# Shaping an antibody Fv against a Streptomyces winged-helix protein

A proline, set in a loop just after a serine and a glycine, is the landmark of this site on a winged-helix domain-containing protein from Streptomyces.

Target: EPEPEPEPEPEPEVTPGAGGMRLIPDREEGMGVEVLTPDYRRIMEIVAKASGPVMAKDVALALGRENTPAKVEPVRGQLRKLSDRGWLTRTGSGRYLPR

Starting Fv: VH: QVQLVQSGAEVKKPGSSVKVSCKASGGTFSIPGLSWVRQAPGQGLEWMGGIIDIRGTTNYAQKFQGRVTITADESTSTAYMELSSLRSEDTAVYYCARKSESLFDGFGFAIWGQGTMVTVSS VL: DIQMTQSPSTLSASVGDRVTITCRASQSIEGDLAWYQQKPGKAPKLLIYKASTLQSGVPSRFSGSGSGTEFTLTISSLQPDDFATYYCQQQYDYPFTFGGGTKVEIK

Folding the sequences together gives this model.
Amino acid sequence: EPEPEPEPEPEPEVTPGAGGMRLIPDREEGMGVEVLTPDYRRIMEIVAKASGPVMAKDVALALGRENTPAKVEPVRGQLRKLSDRGWLTRTGSGRYLPR
Amino acid sequence: QVQLVQSGAEVKKPGSSVKVSCKASGGTFSIPGLSWVRQAPGQGLEWMGGIIDIRGTTNYAQKFQGRVTITADESTSTAYMELSSLRSEDTAVYYCARKSESLFDGFGFAIWGQGTMVTVSS
Amino acid sequence: DIQMTQSPSTLSASVGDRVTITCRASQSIEGDLAWYQQKPGKAPKLLIYKASTLQSGVPSRFSGSGSGTEFTLTISSLQPDDFATYYCQQQYDYPFTFGGGTKVEIK
Repeated sequence: EPEPEPEPEPEPEVTPGAGGMRLIPDREEGMGVEVLTPDYRRIMEIVAKASGPVMAKDVALALGRENTPAKVEPVRGQLRKLSDRGWLTRTGSGRYLPR
Repeated sequence: QVQLVQSGAEVKKPGSSVKVSCKASGGTFSIPGLSWVRQAPGQGLEWMGGIIDIRGTTNYAQKFQGRVTITADESTSTAYMELSSLRSEDTAVYYCARKSESLFDGFGFAIWGQGTMVTVSS
Repeated sequence: DIQMTQSPSTLSASVGDRVTITCRASQSIEGDLAWYQQKPGKAPKLLIYKASTLQSGVPSRFSGSGSGTEFTLTISSLQPDDFATYYCQQQYDYPFTFGGGTKVEIK
């Protein structure tokens, strides 16, 4: 019998300029990207501009990062959090698209 | 409003190649977001591949991997699809298509070229 | 590849009928499905994206529903302009596969 995979620990919620709150709220109906921090809004824009699902390395390159594990992994973490919180969908092939 | 205009019909022999063009005009042209879809006579639609990001990254359906090359020339706002080693079953109308200009409308193909008939006869 | 299965392949109907076309995915595609209408000799026309969102300019008699693996396109009251072939397409992961099509014919 499979057990559910453990949920990643949620990030603290963040309002602009405020510490101690979650950076990415769970997405609710009617909620737009304006509730996200500028860094996460930029990631959402990059994913939305693509013509299909994209990989973490594609997003990292679009952010101006080198395509190395050290530079890509923080972006992958951000994409996973956005996916876990309902902003993006992560496909079985490890690609991301807007929810 | 973007319009996609494709090159004219072609008749080809088996074993040859064809290169179909798709020129965009009348709006903001974006090379990312352009896909190629074909339709054999009396048959359904088949996605072949597309250019998926601003870096020119392509994705091809496995069936066409190794035979299809999709490219774009930003300076002329024109995309190309080249299919090699043609067979009679490649006889089809070939369409270029792209998602809407709205960033958050998903990936539905809102804009289509008029289609290019490619006939492969033995 | 994600296989998309449409049913029925052909449907005969009269003007005014409620028409329902079904599309099933071989794995969950969440809500990433589009519906197209195609008339002979013409390019497909986008009707619905993200399973249920009506494309601008498409009549409100068209609606879409479903998520996961099962989706429907409904025409609430068939009009003469609606006799065409309809295709679903998943946009969840590459390749963006289409269903086999449903031809809606006049009875």

Every structure and binding outcome here comes from prediction, and none from measurement. HC and LC mark the binder's heavy and light chains, each numbered sequentially. Each variant is built on, and compared with, the incumbent, the best design so far.

## LC D32E + Y92Q + F96L

Problem: LC D32 grazes target L97, LC Y92 rests on target T91, and LC F96 covers target G52 and P53. With D32E + Y92Q + F96L, does the binder hold on any differently?

Solution: Yes, it is predicted to lose hold, and the starting design stays. No reliable pose emerges. Removing two aromatic rings may be costly, but no single mutation can be blamed.

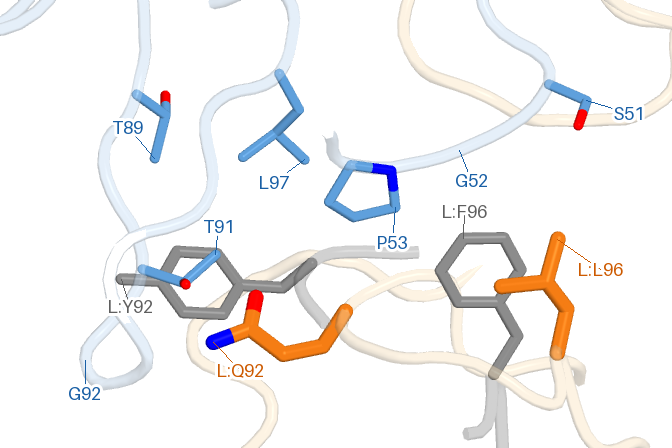
LC Y92Q + F96L near target G52, P53 and T91, with old side chains gray, new ones orange and target residues blue. The close-ups each come from a single predicted structure, whose polar contacts are dashed; the description keeps to bonds found in a majority of the models.

## HC L103N

Problem: HC L103, in CDR-H3, lies against target A48. What is the expected effect of L103N?

Solution: It is expected to enhance binding, and becomes the incumbent. Asparagine only brushes A48, while neighboring HC F104 gains contact with target K49. A polar residue may suit this spot and let the loop settle differently.

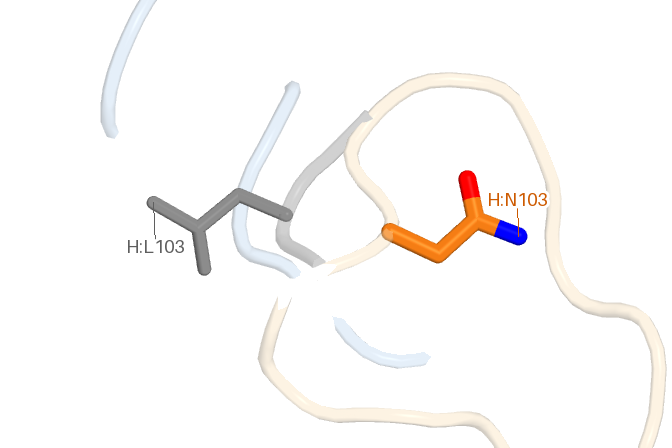
HC L103N, with the old binder overlaid on the new pose and no target residue close enough to draw.

## HC I52S + LC Y94R + F96I

Problem: HC I52's backbone hydrogen-bonds to target S51. LC Y94 and F96 cover target G52 and P53, and Y94 also meets target R95. Could I52S + Y94R + F96I cost the binder some grip?

Solution: Yes, the predicted grip loosens sharply, with no dependable pose. Losing both rings over the proline is a plausible cause, though the mutations are not separated here.

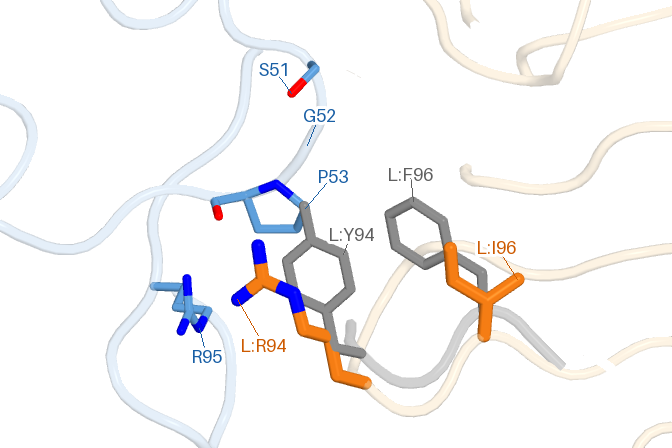
LC Y94R + F96I, overlaid on the earlier pose beside target G52, P53 and R95.

## HC F107L

Problem: HC F107 spans target S51, G52, P53 and L97. Does F107L change the binder's hold?

Solution: Yes, it is predicted to lose much of its hold, and cannot be placed with confidence. Leucine is hydrophobic too, but probably lacks the broad, flat face needed to cover this loop.

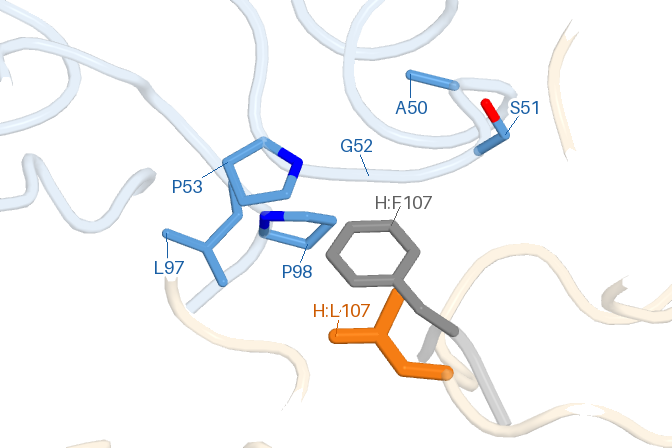
HC F107L, overlaid on the earlier pose beside target S51, G52, P53 and L97.

## HC I51T

Problem: HC I51, in CDR-H2, makes only glancing contact with target S51. What should we expect from I51T?

Solution: Binding is expected to improve, and this variant takes over as incumbent. Threonine is just as peripheral, but adjacent HC I52 gains a backbone-to-backbone hydrogen bond with target S51 and settles against target G52 and V54. The smaller residue may help by repositioning its neighbor.

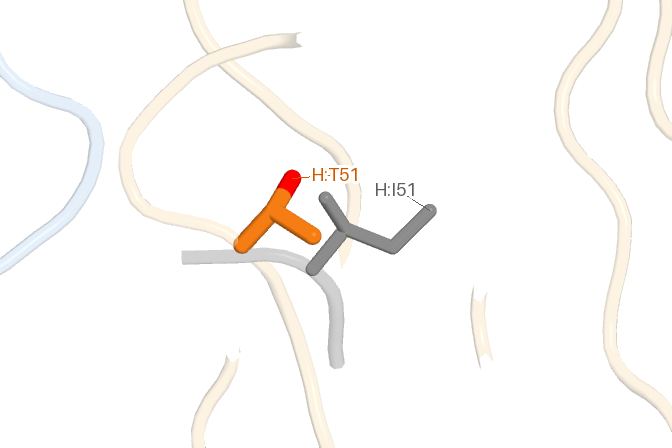
HC I51T, with no target residue close enough to draw.

## HC F107I

Problem: HC F107 still covers target S51 through P53, plus L97. Could F107I cost some grip?

Solution: Yes, the modelled grip loosens greatly. Isoleucine finds no lasting contact, and HC I52 loses its backbone-to-backbone bond with target S51. As with leucine, a branched aliphatic side chain seems a poor substitute for the ring.

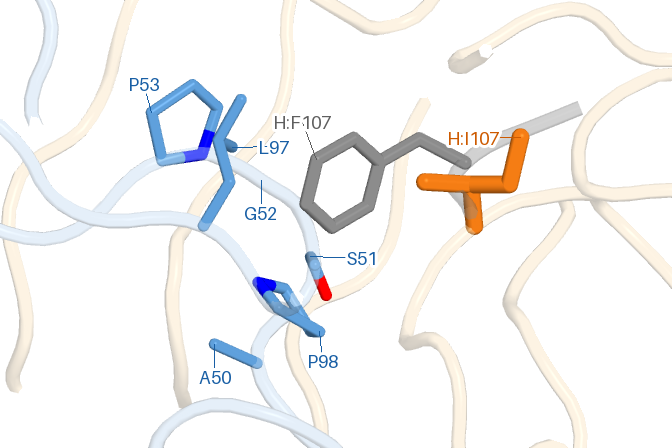
HC F107I beside target S51, G52, P53 and L97.

## LC Y94V

Problem: LC Y94, in CDR-L3, lies against target G52, P53 and R95. Does the binder hold on differently with Y94V?

Solution: Yes, its predicted hold is far weaker. Valine merely grazes R95, and hydrogen bonds from HC T57 to target D58 and from HC K99 to target A50 disappear. Tyrosine's long, flat side chain may steady the whole pose.

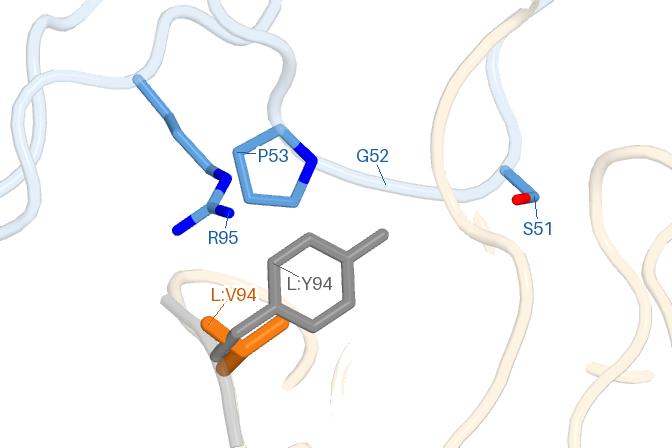
LC Y94V beside target G52, P53 and R95.

## LC Y94R

Problem: LC Y94 bridges the target's proline loop and R95. What is the expected effect of Y94R alone?

Solution: It is expected to diminish binding severely, and no trustworthy pose results. Arginine has length, but lacks the aromatic ring and would bring positive charge near target R95. This mutation could by itself explain the earlier triple variant's result.

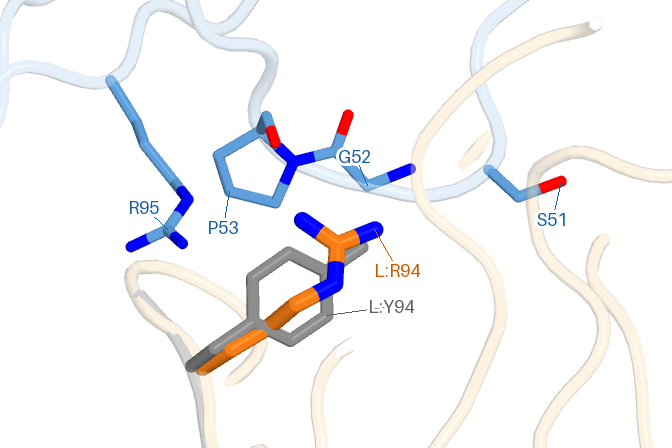
LC Y94R, overlaid on the earlier pose beside target G52, P53 and R95.

## HC I31R + T51S + LC Y92F

Problem: HC I31 has no stable contact, HC T51 brushes target S51, and LC Y92 rests on target T89 and T91. Could I31R + T51S + Y92F cost some grip?

Solution: No, the predicted grip tightens, and all three mutations enter the incumbent. HC R31 lies along target K49 and hydrogen-bonds to its backbone, LC F92 adds contact with target L97, and HC S51 remains peripheral. Either new contact could help, but the credit cannot be divided.

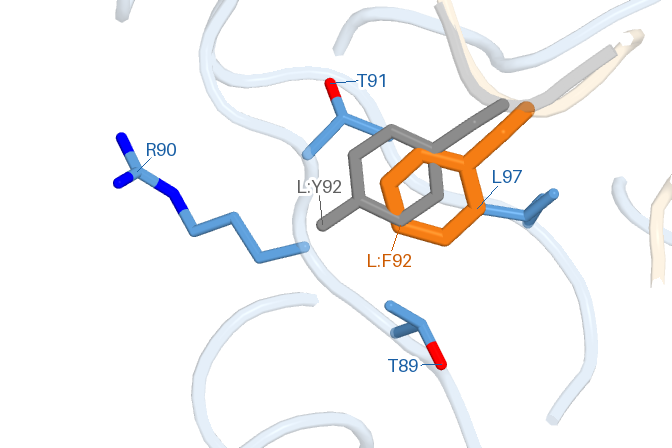
LC Y92F beside target T89, T91 and L97.

## HC T57I

Problem: HC T57 touches target M55 and hydrogen-bonds to target D58 through both backbone and side chain. Does T57I alter the hold?

Solution: Yes, the binder is predicted to lose hold. Isoleucine leans on D58 without those bonds, and HC I52 slips off target G52 and V54. A hydroxyl probably suits the carboxylate better than hydrocarbon does.

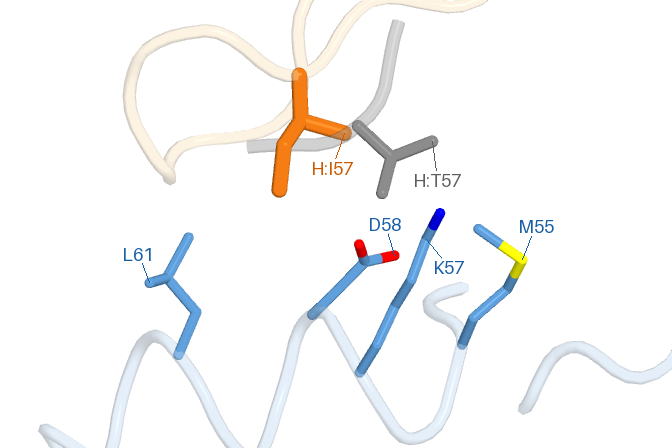
HC T57I beside target M55 and D58.

## HC N103L

Problem: HC N103 now has no persistent contact with the target. What is the expected effect of N103L?

Solution: It is expected to diminish binding. The restored leucine only skims target A48, while HC R31 stops lying along target K49. Asparagine is favored in both directions of this swap, perhaps through loop shape, since its own contacts offer no explanation.

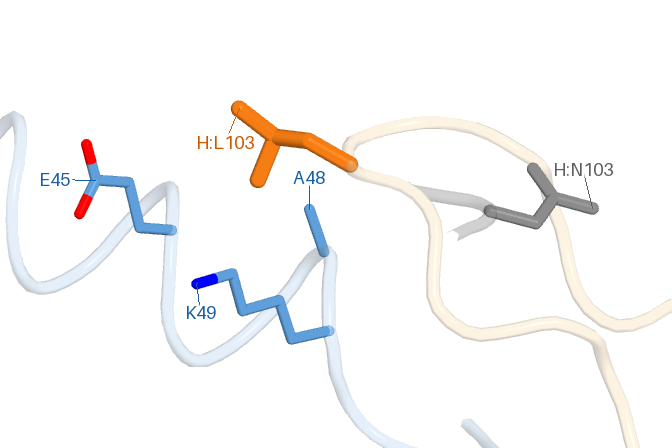
HC N103L near target A48 and K49, with the old binder overlaid on the new pose.

## HC I52L + R55N + N59Y

Problem: HC I52 bonds to target S51 through its backbone and touches target G52 and V54. HC R55 grazes target L61, and HC N59 hydrogen-bonds to target R95. Could I52L + R55N + N59Y cost some grip?

Solution: Yes, the computed grip loosens. HC N55 gains a hydrogen bond to target D58, but HC L52 lacks the bond to S51, and HC Y59 touches R95 without bonding. The gains apparently do not offset the losses.

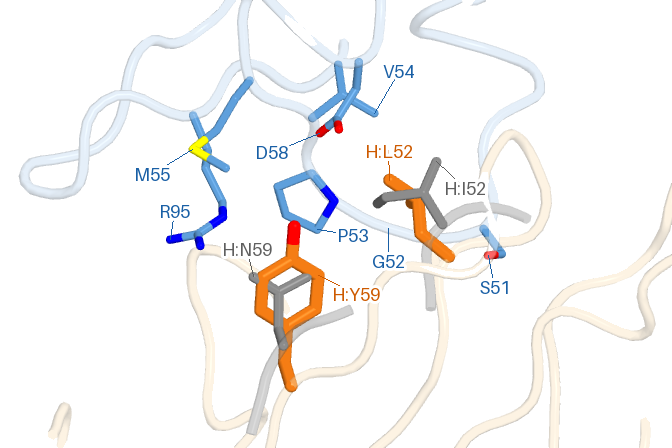
HC I52L + N59Y beside target S51, V54, D58 and R95.

## HC P32Y

Problem: HC P32, in CDR-H1, lightly touches target S51. Does the binder hold on differently with P32Y?

Solution: Yes, its predicted hold weakens. Tyrosine only brushes target K49 and S51, and HC R31 no longer lies along K49. Proline's rigidity may help position that arginine.

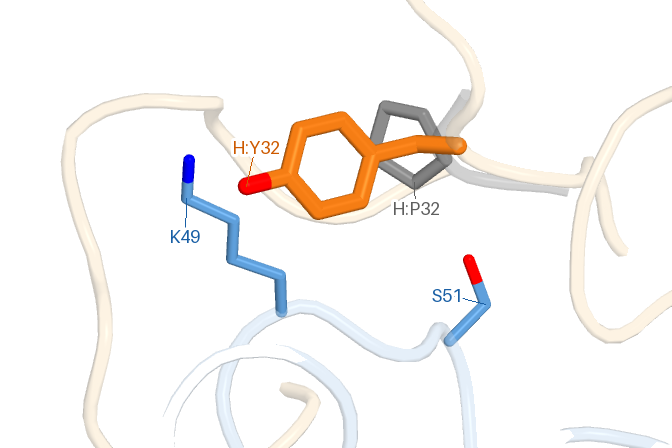
HC P32Y beside target K49 and S51.

## LC Q91R

Problem: LC Q91 just reaches target L97. What should we expect from Q91R?

Solution: Weaker binding is expected. Arginine hydrogen-bonds to the backbone of target S51, but HC F107 leaves target P53 and gains target P98. The new bond may come at the price of displacing that ring.

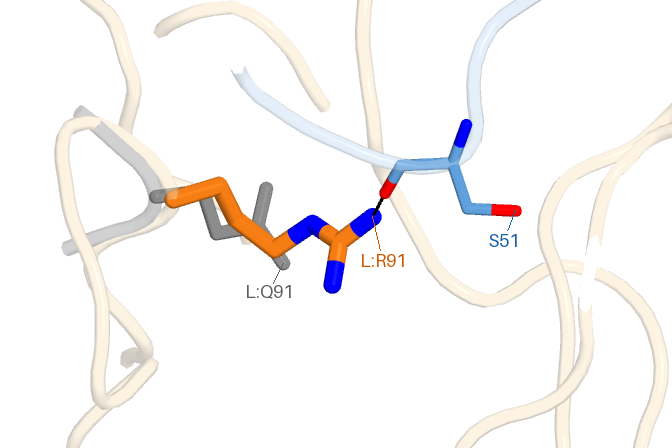
LC Q91R beside target S51.

## LC Y94S

Problem: In the incumbent, LC Y94 rests on target P53 and R95. Could Y94S cost some grip?

Solution: Yes, the predicted grip loosens drastically, leaving no credible pose. Serine keeps a hydroxyl but has neither ring nor reach, again suggesting that the aromatic surface matters.

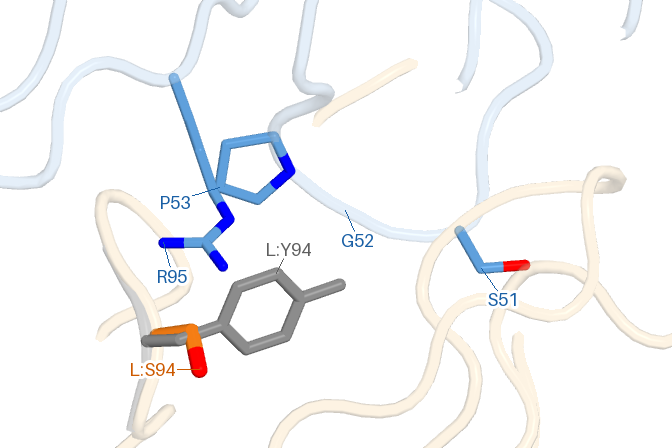
LC Y94S, overlaid on the earlier pose beside target P53 and R95.

## HC R55Q + F104N + F107W

Problem: HC R55 grazes target L61, HC F104 lies on target K49, and HC F107 covers target A50 through P53, plus L97. Does R55Q + F104N + F107W change the hold?

Solution: Yes, the binder is predicted to lose hold. HC W107 still covers the loop and bonds to the backbone of A50, and HC Q55 bonds to that of L61. However, HC N104 makes only light contacts, and HC I52 loses its bond to target S51. Tryptophan's own effect remains unknown.

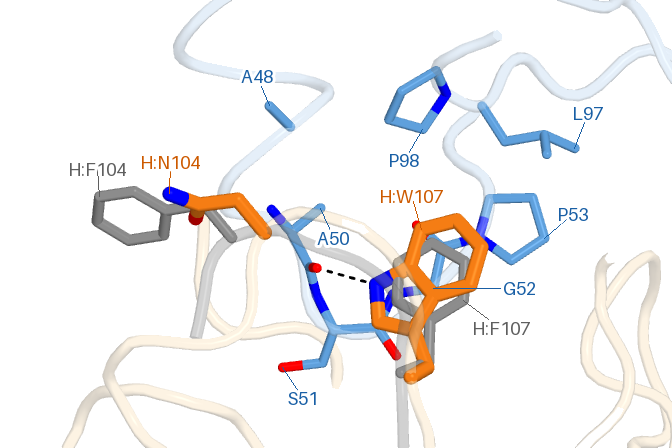
HC F104N + F107W beside target A48, A50, P53 and L97.

## LC D93S

Problem: LC D93 hydrogen-bonds to the side chains of target T91 and S93 and the backbone of target G92 and S93. What is the expected effect of D93S?

Solution: It is expected to diminish binding greatly. Serine keeps no steady contact. A carboxylate can accept several hydrogen bonds around this turn, which a short hydroxyl side chain probably cannot match.

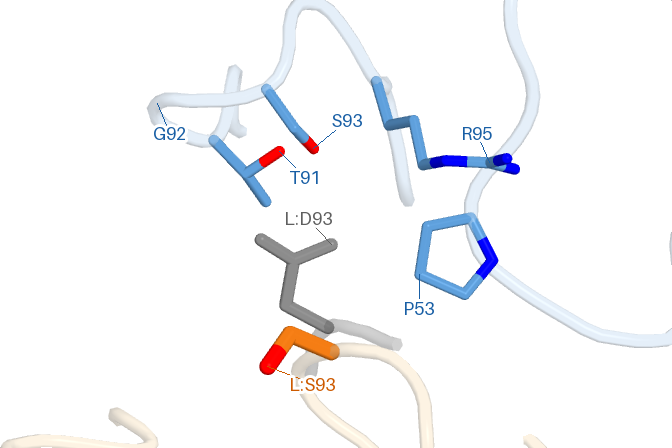
LC D93S beside target T91, G92 and S93.

## HC R31S + LC Y94I + F96P

Problem: HC R31 engages target K49, LC Y94 meets target P53 and R95, and LC F96 covers target G52 and P53. Could R31S + Y94I + F96P cost some grip?

Solution: Yes, the modelled grip loosens sharply. LC I94 still touches P53 and R95, but LC P96 loses contact and HC S31 hardly reaches K49. Thinner coverage of the loop is a likely cause, though no mutation is isolated.

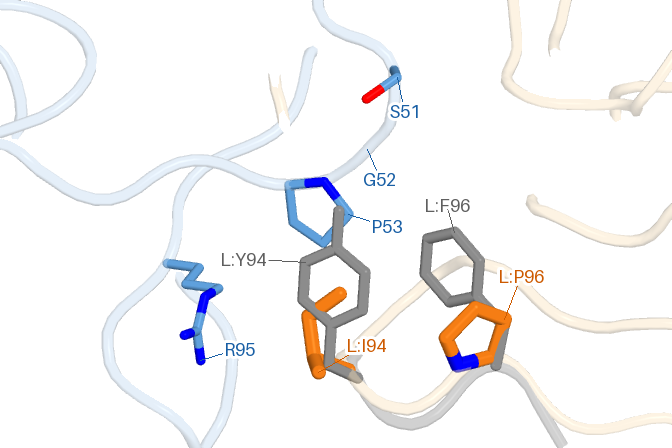
LC Y94I + F96P beside target G52, P53 and R95.

## What this target wants

The best design carries HC I31R + I51S + L103N and LC Y92F. It has a confidently modelled interface and is predicted to bind far better than the start.

Final Fv: VH: QVQLVQSGAEVKKPGSSVKVSCKASGGTFSRPGLSWVRQAPGQGLEWMGGSIDIRGTTNYAQKFQGRVTITADESTSTAYMELSSLRSEDTAVYYCARKSESNFDGFGFAIWGQGTMVTVSS VL: DIQMTQSPSTLSASVGDRVTITCRASQSIEGDLAWYQQKPGKAPKLLIYKASTLQSGVPSRFSGSGSGTEFTLTISSLQPDDFATYYCQQQFDYPFTFGGGTKVEIK

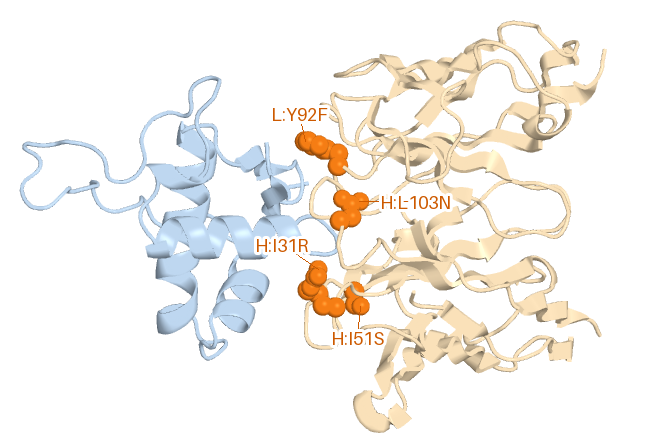
The final complex, with the target pale blue, the binder pale orange and side chains that differ from the start as orange spheres.

The predictions favor aromatic rings around target G52 and P53, above all HC F107 and LC Y94. LC F96 joins them, though it is never mutated alone. They also favor polar partners on either side: a carboxylate at LC 93 for the target's T91–S93 turn, and a hydroxyl at HC 57 for target D58.

In supporting roles, HC R31 and F104 meet target K49, HC I52 lines the loop, and LC F92 reaches target L97. Small polar residues are favored at HC 51 and 103, despite little direct contact.

The predictions argue against non-aromatic replacements at HC 107 or LC 94, removing the polar anchors, and bulkier residues at HC 32 or LC 91, where added contacts come with losses elsewhere.